# Tuning a minibinder against a phosphoadenosine phosphosulfate reductase family protein

The target is a phosphoadenosine phosphosulfate reductase family protein from unclassified Caudoviricetes.

Target sequence: MSEHLKELERVAIERLVEYGDPKGVYVATSGGKDSVVVHHLARKVFGDQVHLIHTPKVTGFNKVHPATVAFLYEQSAKYGLNIVPFERMQEYLDTNKLWIQIDGTRRSEFDRTDRSADVVVNGKLISRADMPVHTVGGLFGNESIFPIVDWSDDDVWAYIGQQGIEVTEEYRILATR

Starting binder: MDIADQVEDPGVRKFVREFQRNLENSESLEEAIDAFFESMRNATKEQRGAAKEAAVQVIDDYAERNR

A model of the two together, with the target as the first chain:
């Protein structure tokens, strides 16, 4: 593993150790490449039993490619994936005593001028292009950790290759090109 | 100065020293981190927070020594 990737991994692990708590962390996954990377990192820090949640979008617009559906079923069999509708999310987190979201958001994915991607943190809208490593006062009163917030697209793919991280069939085709 | 010696709470200091020891004795960083969180399973939230802050410094120091 290159020195750059070793440093990226170490820093991500430190972020999870500093802001995480095995009693309250959960991984939010879309099944996309960034989500699988942060789930991989979270399992390194908190173990394979770390709570894994997939939340369909509020409007039901979450169009899931068939290969992604198959991948999510495999993840469910292996790690116990929980599918939680957005409108049930507050109740779910309260019931399971979860309060620290681990999320694969990266700044480089977002255009600062596109405010439709802004998120509410502690009562303020923040551009995802400016997302910090750790936030409090999220939409559900939760904390959030963004361990790979400063990774480039190339960093994510290099790490996936180096670690042998499983991704959807769709992403495997992209990675070989 | 040793990172654990800078910790004021004796209970927290014990967790940090155990983590340092496990890093030297474990086959991997992951095993040491797992043991660290397990050792604190009954600690207060405040103790865990202080221990985690110190643990980040321990990981930095460990990485630097093993360049």
């Amino acid at each position: 593993m290159s020195e750059h990737l070793k440093e990226l991994e170490r820093v991500a692990i430190e972020r999870l150790v500093e802001y995480g708590d095995p009693k309250g962390v959960y991984v939010a996954t879309s099944g996309g490449k960034d989500s699988v990377v942060v789930h991989h990192l979270a399992r390194k820090v908190f173990g394979d039993q770390v709570h894994l949640i997939h939340t369909p979008k509020v409007t039901g617009f979450n169009k899931v490619h068939p290969a992604t559906v198959a991948f999510l079923y495999e993840q469910s069999a292996k790690y116990g994936l929980n599918i939680v509708p957005f409108e049930r999310m507050q109740e779910y987190l309260d019931t399971n005593k979860l309060w620290i979201q681990i999320d694969g958001t990266r700044r480089s994915e977002f255009d600062r001028t596109d405010r439709s991607a802004d998120v509410v943190v502690n009562g303020k809208l923040i551009s995802r292009a400016d997302m910090p490593v750790h936030t409090v006062g999220g939409l559900f009163g939760n904390e959030s950790i963004f361990p790979i917030v400063d990774w480039s697209d190339d960093d994510v793919w290099a790490y996936i290759g180096q670690q042998g991280i499983e991704v959807t069939e769709e992403y495997r085709i992209l990675a070989t090109r | 100065m040793d990172i654990a010696d800078q910790v004021e709470d004796p209970g927290v200091r014990k967790f940090v020293r155990e983590f340092q020891r496990n890093l030297e004795n474990s086959e991997s960083l992951e095993e040491a981190i797992d043991a660290f969180f397990e050792s604190m399973r009954n600690a207060t939230k405040e103790q865990r927070g202080a221990a985690k802050e110190a643990a980040v410094q321990v990981i930095d120091d460990y990485a630097e020594r093993n360049r």

Every structure and binding outcome here is a computer prediction, not a measurement.

## The far end of helix 3

The binder's Ala63 grazes target Arg10. Does the Ala63 to Gln variant gain or lose affinity compared with the starting design?

Result: It loses predicted affinity. The model cannot place it reliably; glutamine may be too bulky here.

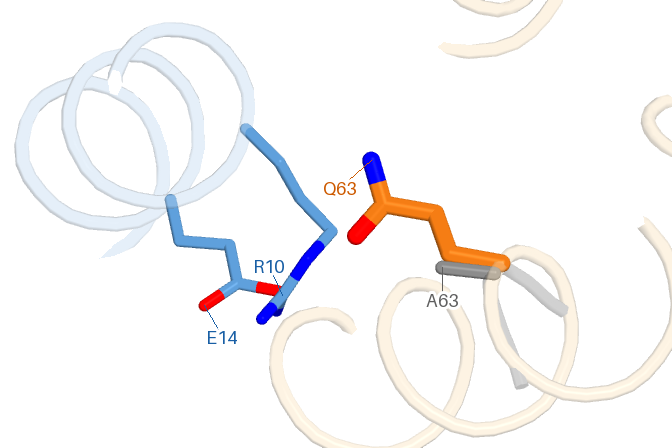
Ala63 to Gln overlaid on the earlier pose, with the old side chain gray, the new one orange, and target Arg10 and Glu14 blue. Here and below, any dashes link polar atoms that lie close in one sampled model; some don't hold up in repeat predictions, and the text doesn't count them.

The binder's Ile59 rests against target Glu14. Is the Ile59 to Leu variant a stronger binder?

Result: No, it is predicted to be weaker. Leucine is similarly hydrophobic, so its different branching may be responsible.

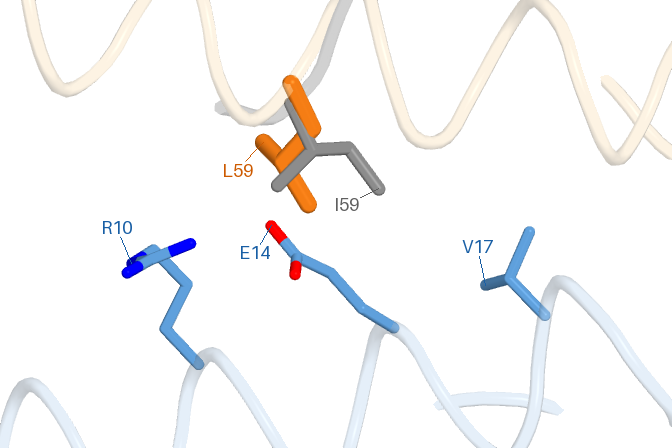
Ile59 to Leu, overlaid near target Arg10, Glu14 and Val17.

Next door, Asp60 forms a salt bridge with target Arg10 but sits near the like-charged target Glu14. Does pairing Ile59 to Leu with Asp60 to Ala make binding tighter?

Result: No, modelled binding is looser. Alanine removes a possible repulsion but also the salt bridge, and leucine is already unfavorable alone.

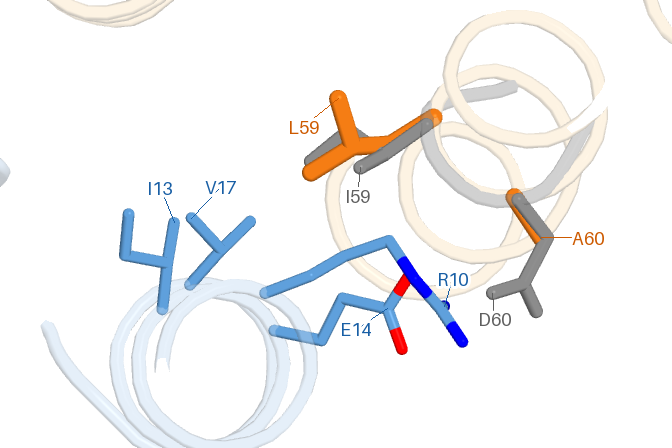
Ile59 to Leu and Asp60 to Ala, overlaid near target Arg10 and Glu14.

## The loop between helices 2 and 3

The binder's Arg41 makes a backbone hydrogen bond to target Lys23. Should we expect Arg41 to Ile to leave binding intact, or change it?

Result: Change it, for the worse, the model predicts. A branched hydrophobic side chain may suit this polar spot poorly. The starting design remains the running best.

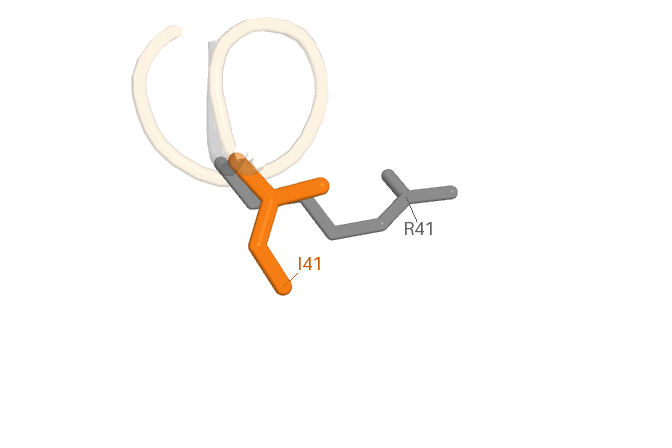
Arg41 to Ile, overlaid on the earlier pose.

Arg41 to Asp reverses the charge beside target Lys23. Is it beneficial, detrimental or neutral?

Result: Beneficial, by a large predicted margin, and this becomes the running best. Asp41 keeps the backbone hydrogen bond and adds a salt bridge to Lys23, so charge pairing probably drives the gain. Elsewhere, binder Leu29 now meets target Ile13.

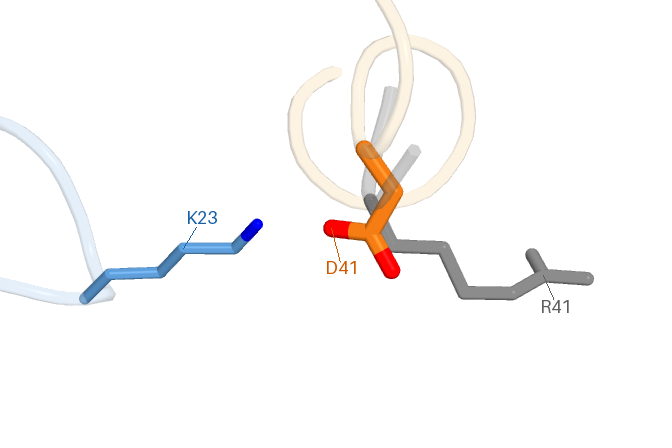
Arg41 to Asp beside target Lys23.

## The middle of helix 3 and neighboring helix 2

The binder's Lys52 lies against target Glu18 and hydrogen bonds to the backbone of target Gly20. Can we order Lys52 to Arg without worrying about losing binding?

Result: No, predicted binding drops sharply. No dependable pose emerges, so the contacts offer no explanation.

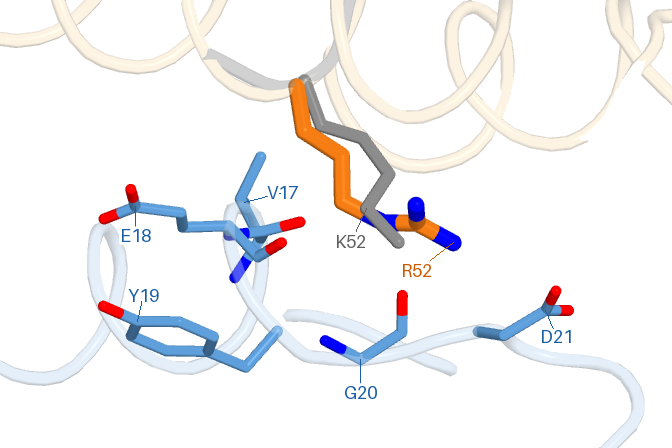
Lys52 to Arg, overlaid near target Val17 through Asp21.

The binder's Glu53 sits near the like-charged target Glu18, while its Asn22 (helix 1) and Gln57 (helix 3) make no lasting contact. Does combining Asn22 to Asp, Glu53 to Lys and Gln57 to Lys gain or lose affinity?

Result: It gains a great deal of predicted affinity, and all three mutations carry forward. Lys53 forms a salt bridge with Glu18; the other two still lack steady contacts. Turning repulsion into attraction is the likeliest reason, though no variant isolates it.

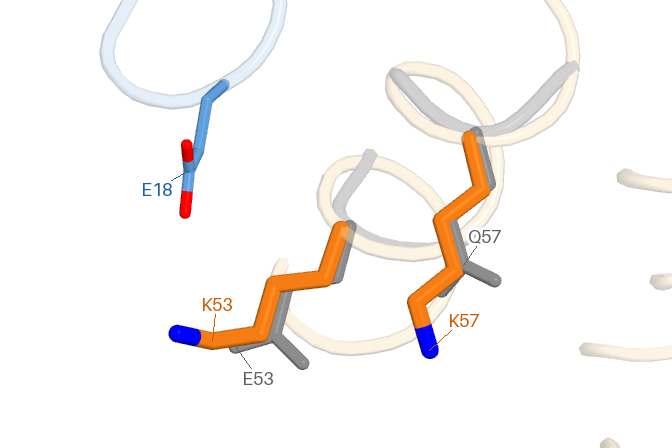
Glu53 to Lys and Gln57 to Lys, with target Glu18.

On helix 2, Glu30 touches target Lys44 and Phe37 covers target Val17, Pro22 and Phe46; in the loop, Asp41 pairs with target Lys23. Do Glu30 to Ala, Phe37 to Leu and Asp41 to Ile together make a stronger binder?

Result: No, a far weaker one is predicted. Shrinking two contacting side chains and giving up a salt bridge could all contribute.

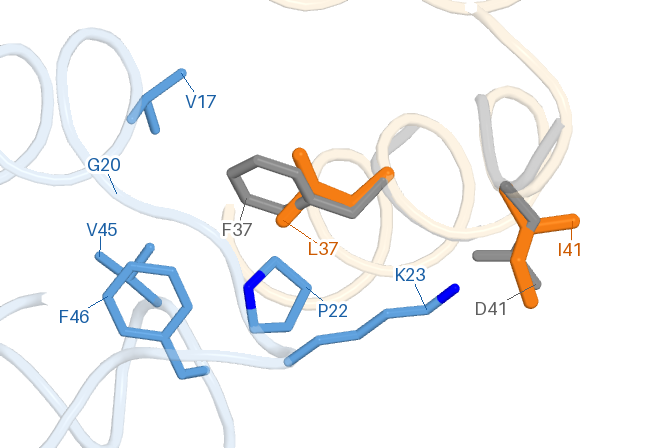
Phe37 to Leu and Asp41 to Ile, overlaid near target Val17, Pro22, Lys23 and Phe46.

The binder's Lys52 still contacts target Glu18 and Gly20. Does Lys52 to Arg, made on the current running best, bind more tightly?

Result: Yes, more tightly in the model, and it becomes the running best. Arg52 hydrogen bonds to the backbone of target Val17, Glu18 and Gly20 and forms a salt bridge with target Asp21. Binder Phe37 also reaches target Val45, and binder Lys45 meets target Trp99.

Arginine's broad, charged tip can engage several oxygens at once. Yet the same mutation hurt before Asp22, Lys53 and Lys57 arrived, so its value apparently depends on that background.

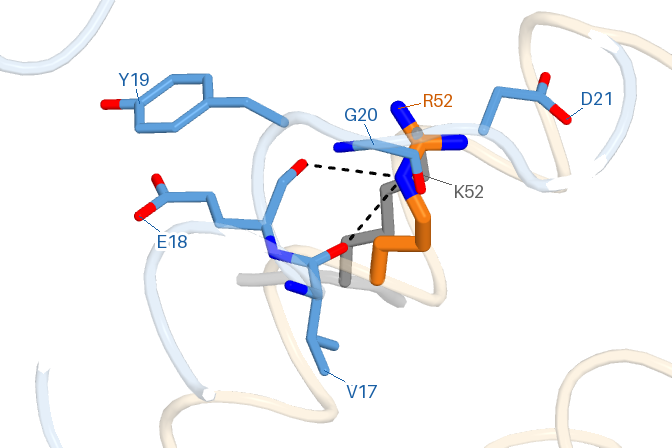
Lys52 to Arg beside target Val17 through Asp21.

## Across the face of helices 2 and 3

Along helix 3, Lys45 touches target Trp99, Val56 sits against target Glu14, Val17 and Glu18, and Asp60 pairs with target Arg10. Should Lys45 to Ile, Val56 to Leu and Asp60 to Ser together leave binding intact, or change it?

Result: Change it, with a much worse prediction. Crowding at position 56 or the missing salt bridge could be responsible, but the effects cannot be separated.

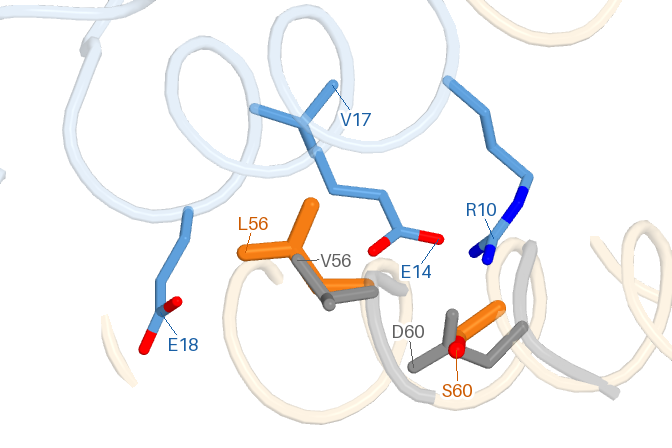
Val56 to Leu and Asp60 to Ser, overlaid near target Arg10, Glu14, Val17 and Glu18.

Arg48, early in helix 3, forms a salt bridge with target Asp21 and leans on target Lys23. Which label fits Arg48 to Met: beneficial, detrimental or neutral?

Result: Strongly detrimental to predicted binding. Methionine is long but lacks the arginine tip that appears to hold Asp21.

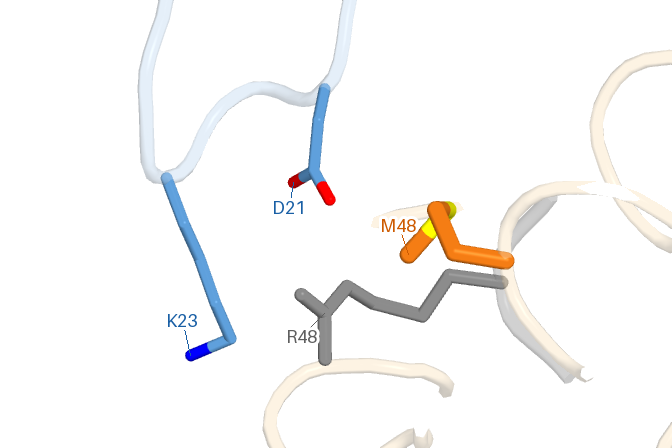
Arg48 to Met, overlaid near target Asp21 and Lys23.

The binder's Phe37 contacts target Pro22, Val45 and Phe46, its Arg52 holds the target backbone and Asp21, and its Asp60 pairs with target Arg10. Can we combine Phe37 to Leu, Arg52 to Ile and Asp60 to Glu without losing binding?

Result: No, binding is expected to fall steeply. Isoleucine cannot reproduce arginine's polar contacts, though the other mutations may also matter.

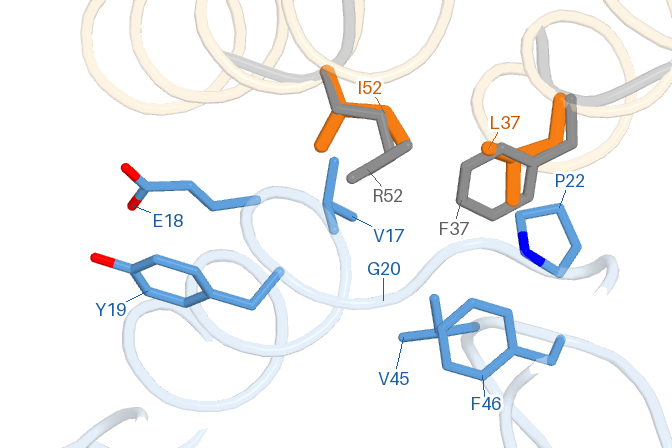
Arg52 to Ile and Phe37 to Leu, overlaid near target Val17, Glu18, Pro22 and Phe46.

Back at the binder's partner for target Asp21, does Arg48 to Tyr gain or lose affinity compared with the running best?

Result: It loses much of its predicted affinity. Tyrosine can hydrogen bond, but its rigid, neutral ring is probably a poor substitute beside an aspartate.

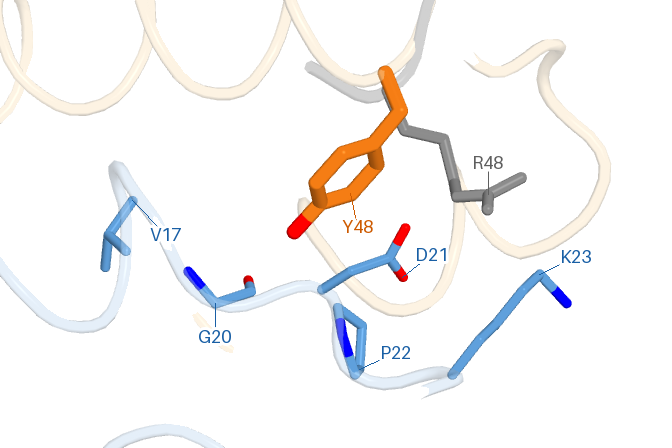
Arg48 to Tyr, overlaid near target Asp21, Pro22 and Lys23.

Leu29, on helix 2, nestles against target Ile13. Is the Leu29 to Trp variant a stronger binder?

Result: No, it is modelled as far weaker, with no reliable placement. Tryptophan may be too large for this hydrophobic contact.

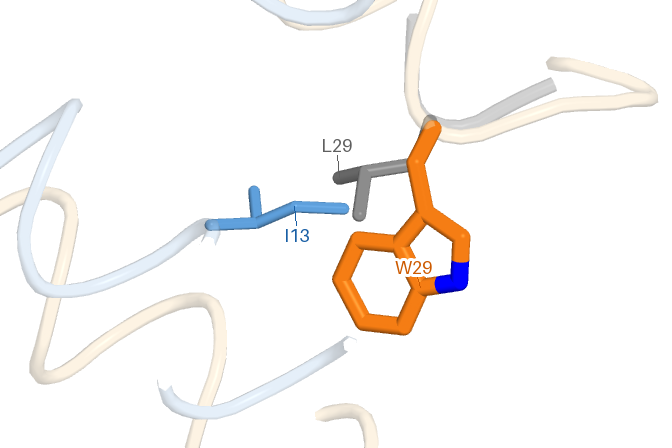
Leu29 to Trp beside target Ile13.

Arg48 to Lys puts a different positive side chain beside target Asp21 and Lys23. Does this variant bind more tightly than the running best?

Result: No, much less tightly in the prediction. With methionine and tyrosine also losing, arginine's reach and forked tip seem to matter beyond charge alone.

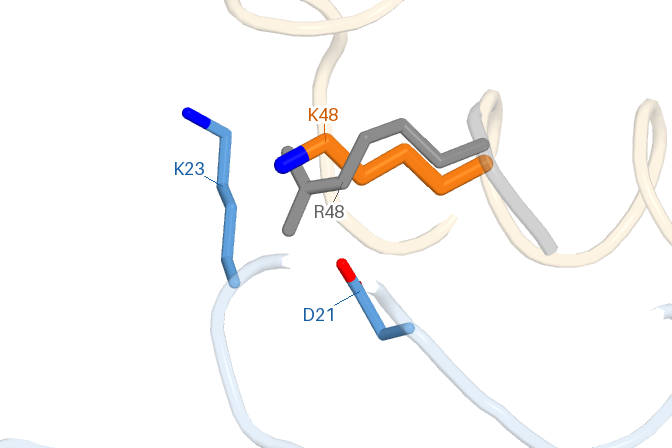
Arg48 to Lys, overlaid near target Asp21 and Lys23.

The binder's Asp60 still pairs with target Arg10, close to target Glu14. Should we expect Asp60 to His to leave binding intact, or change it?

Result: Change it, with a large predicted loss. The salt bridge probably outweighs any relief from repulsion by Glu14.

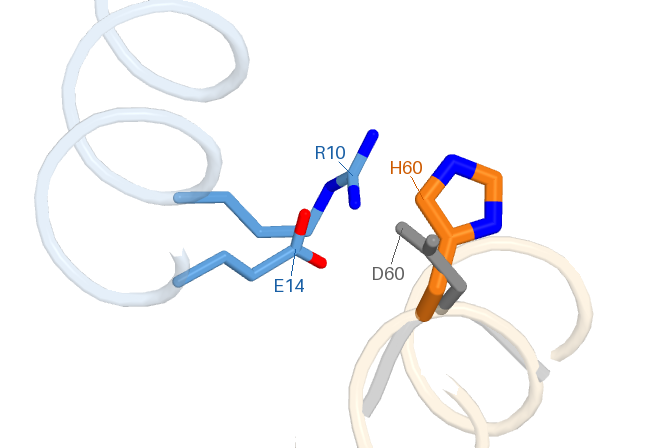
Asp60 to His, overlaid near target Arg10 and Glu14.

The binder's Lys45 lies against target Trp99, and its Ile59 against target Arg10 and Glu14. Is Lys45 to Phe plus Ile59 to Met beneficial, detrimental or neutral?

Result: Beneficial in the model, and both mutations join the running best. Phe45 sets an aromatic ring against Trp99, while flexible Met59 contacts target Glu14 and Val17. Better nonpolar packing at either site could explain the gain.

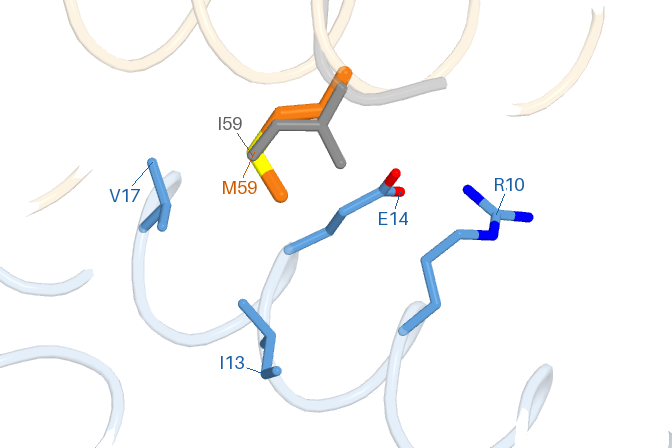
Ile59 to Met with target Arg10, Ile13, Glu14 and Val17.

The binder's Arg52 grips the target backbone and Asp21, its Ala55 brushes target Val17, and its Ala63 rests on target Arg10. Can we order Arg52 to Lys, Ala55 to Trp and Ala63 to Leu together without losing binding?

Result: No, computed binding drops heavily. Lysine may lose some of arginine's hydrogen bonds, and either enlarged side chain could crowd the interface.

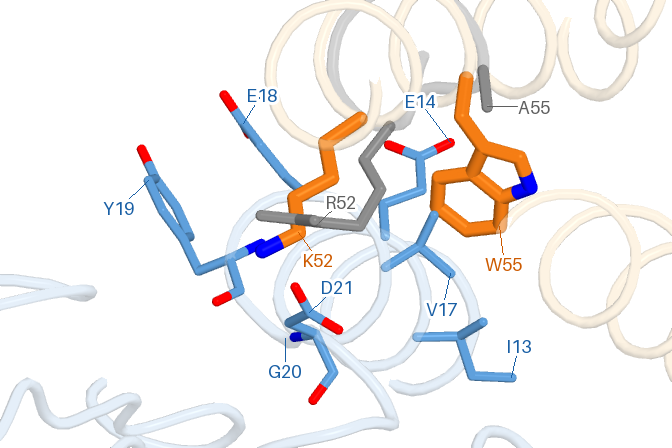
Arg52 to Lys and Ala55 to Trp, overlaid near target Val17, Glu18 and Asp21.

## The whole interface

The overall best design carries Asn22 to Asp, Arg41 to Asp, Lys45 to Phe, Lys52 to Arg, Glu53 to Lys, Gln57 to Lys and Ile59 to Met. It is predicted to bind far better than the start, with a confidently modelled interface.

Final binder: MDIADQVEDPGVRKFVREFQRDLENSESLEEAIDAFFESMDNATFEQRGAARKAAVKVMDDYAERNR

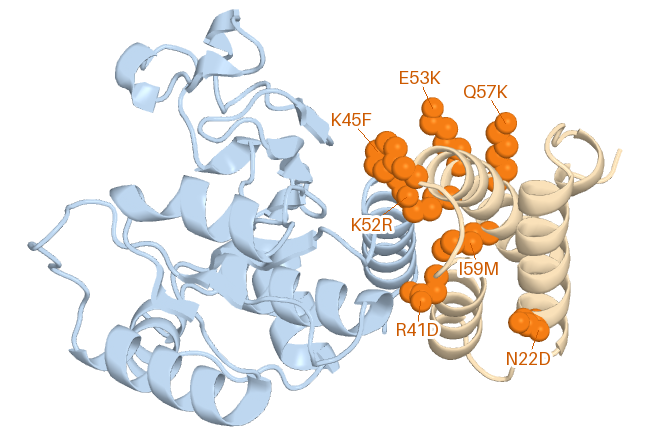
The final complex, with the target pale blue, the binder pale orange and the mutated side chains as orange spheres.

The predictions favor a hydrophobic center: binder Leu29, Ile33, Phe37, Val56 and Met59 cover a target patch that includes Ile13, Val17, Pro22, Val45 and Phe46. Binder Phe45 adds an aromatic contact with target Trp99.

Around that center, they favor matched charges. Acidic binder residues at 30, 41 and 60 meet target Lys44, Lys23 and Arg10, respectively, and lysine at 53 appears to suit target Glu18. Arginines at 48 and 52 share target Asp21, with Arg52 also holding the target backbone, though it helps only after the mutations at 22, 53 and 57.

The predictions argue against replacing Arg48, even with lysine, or removing the acid at 60. They also disfavor isoleucine at 41, leucine at 59 and added bulk at 29 or 63.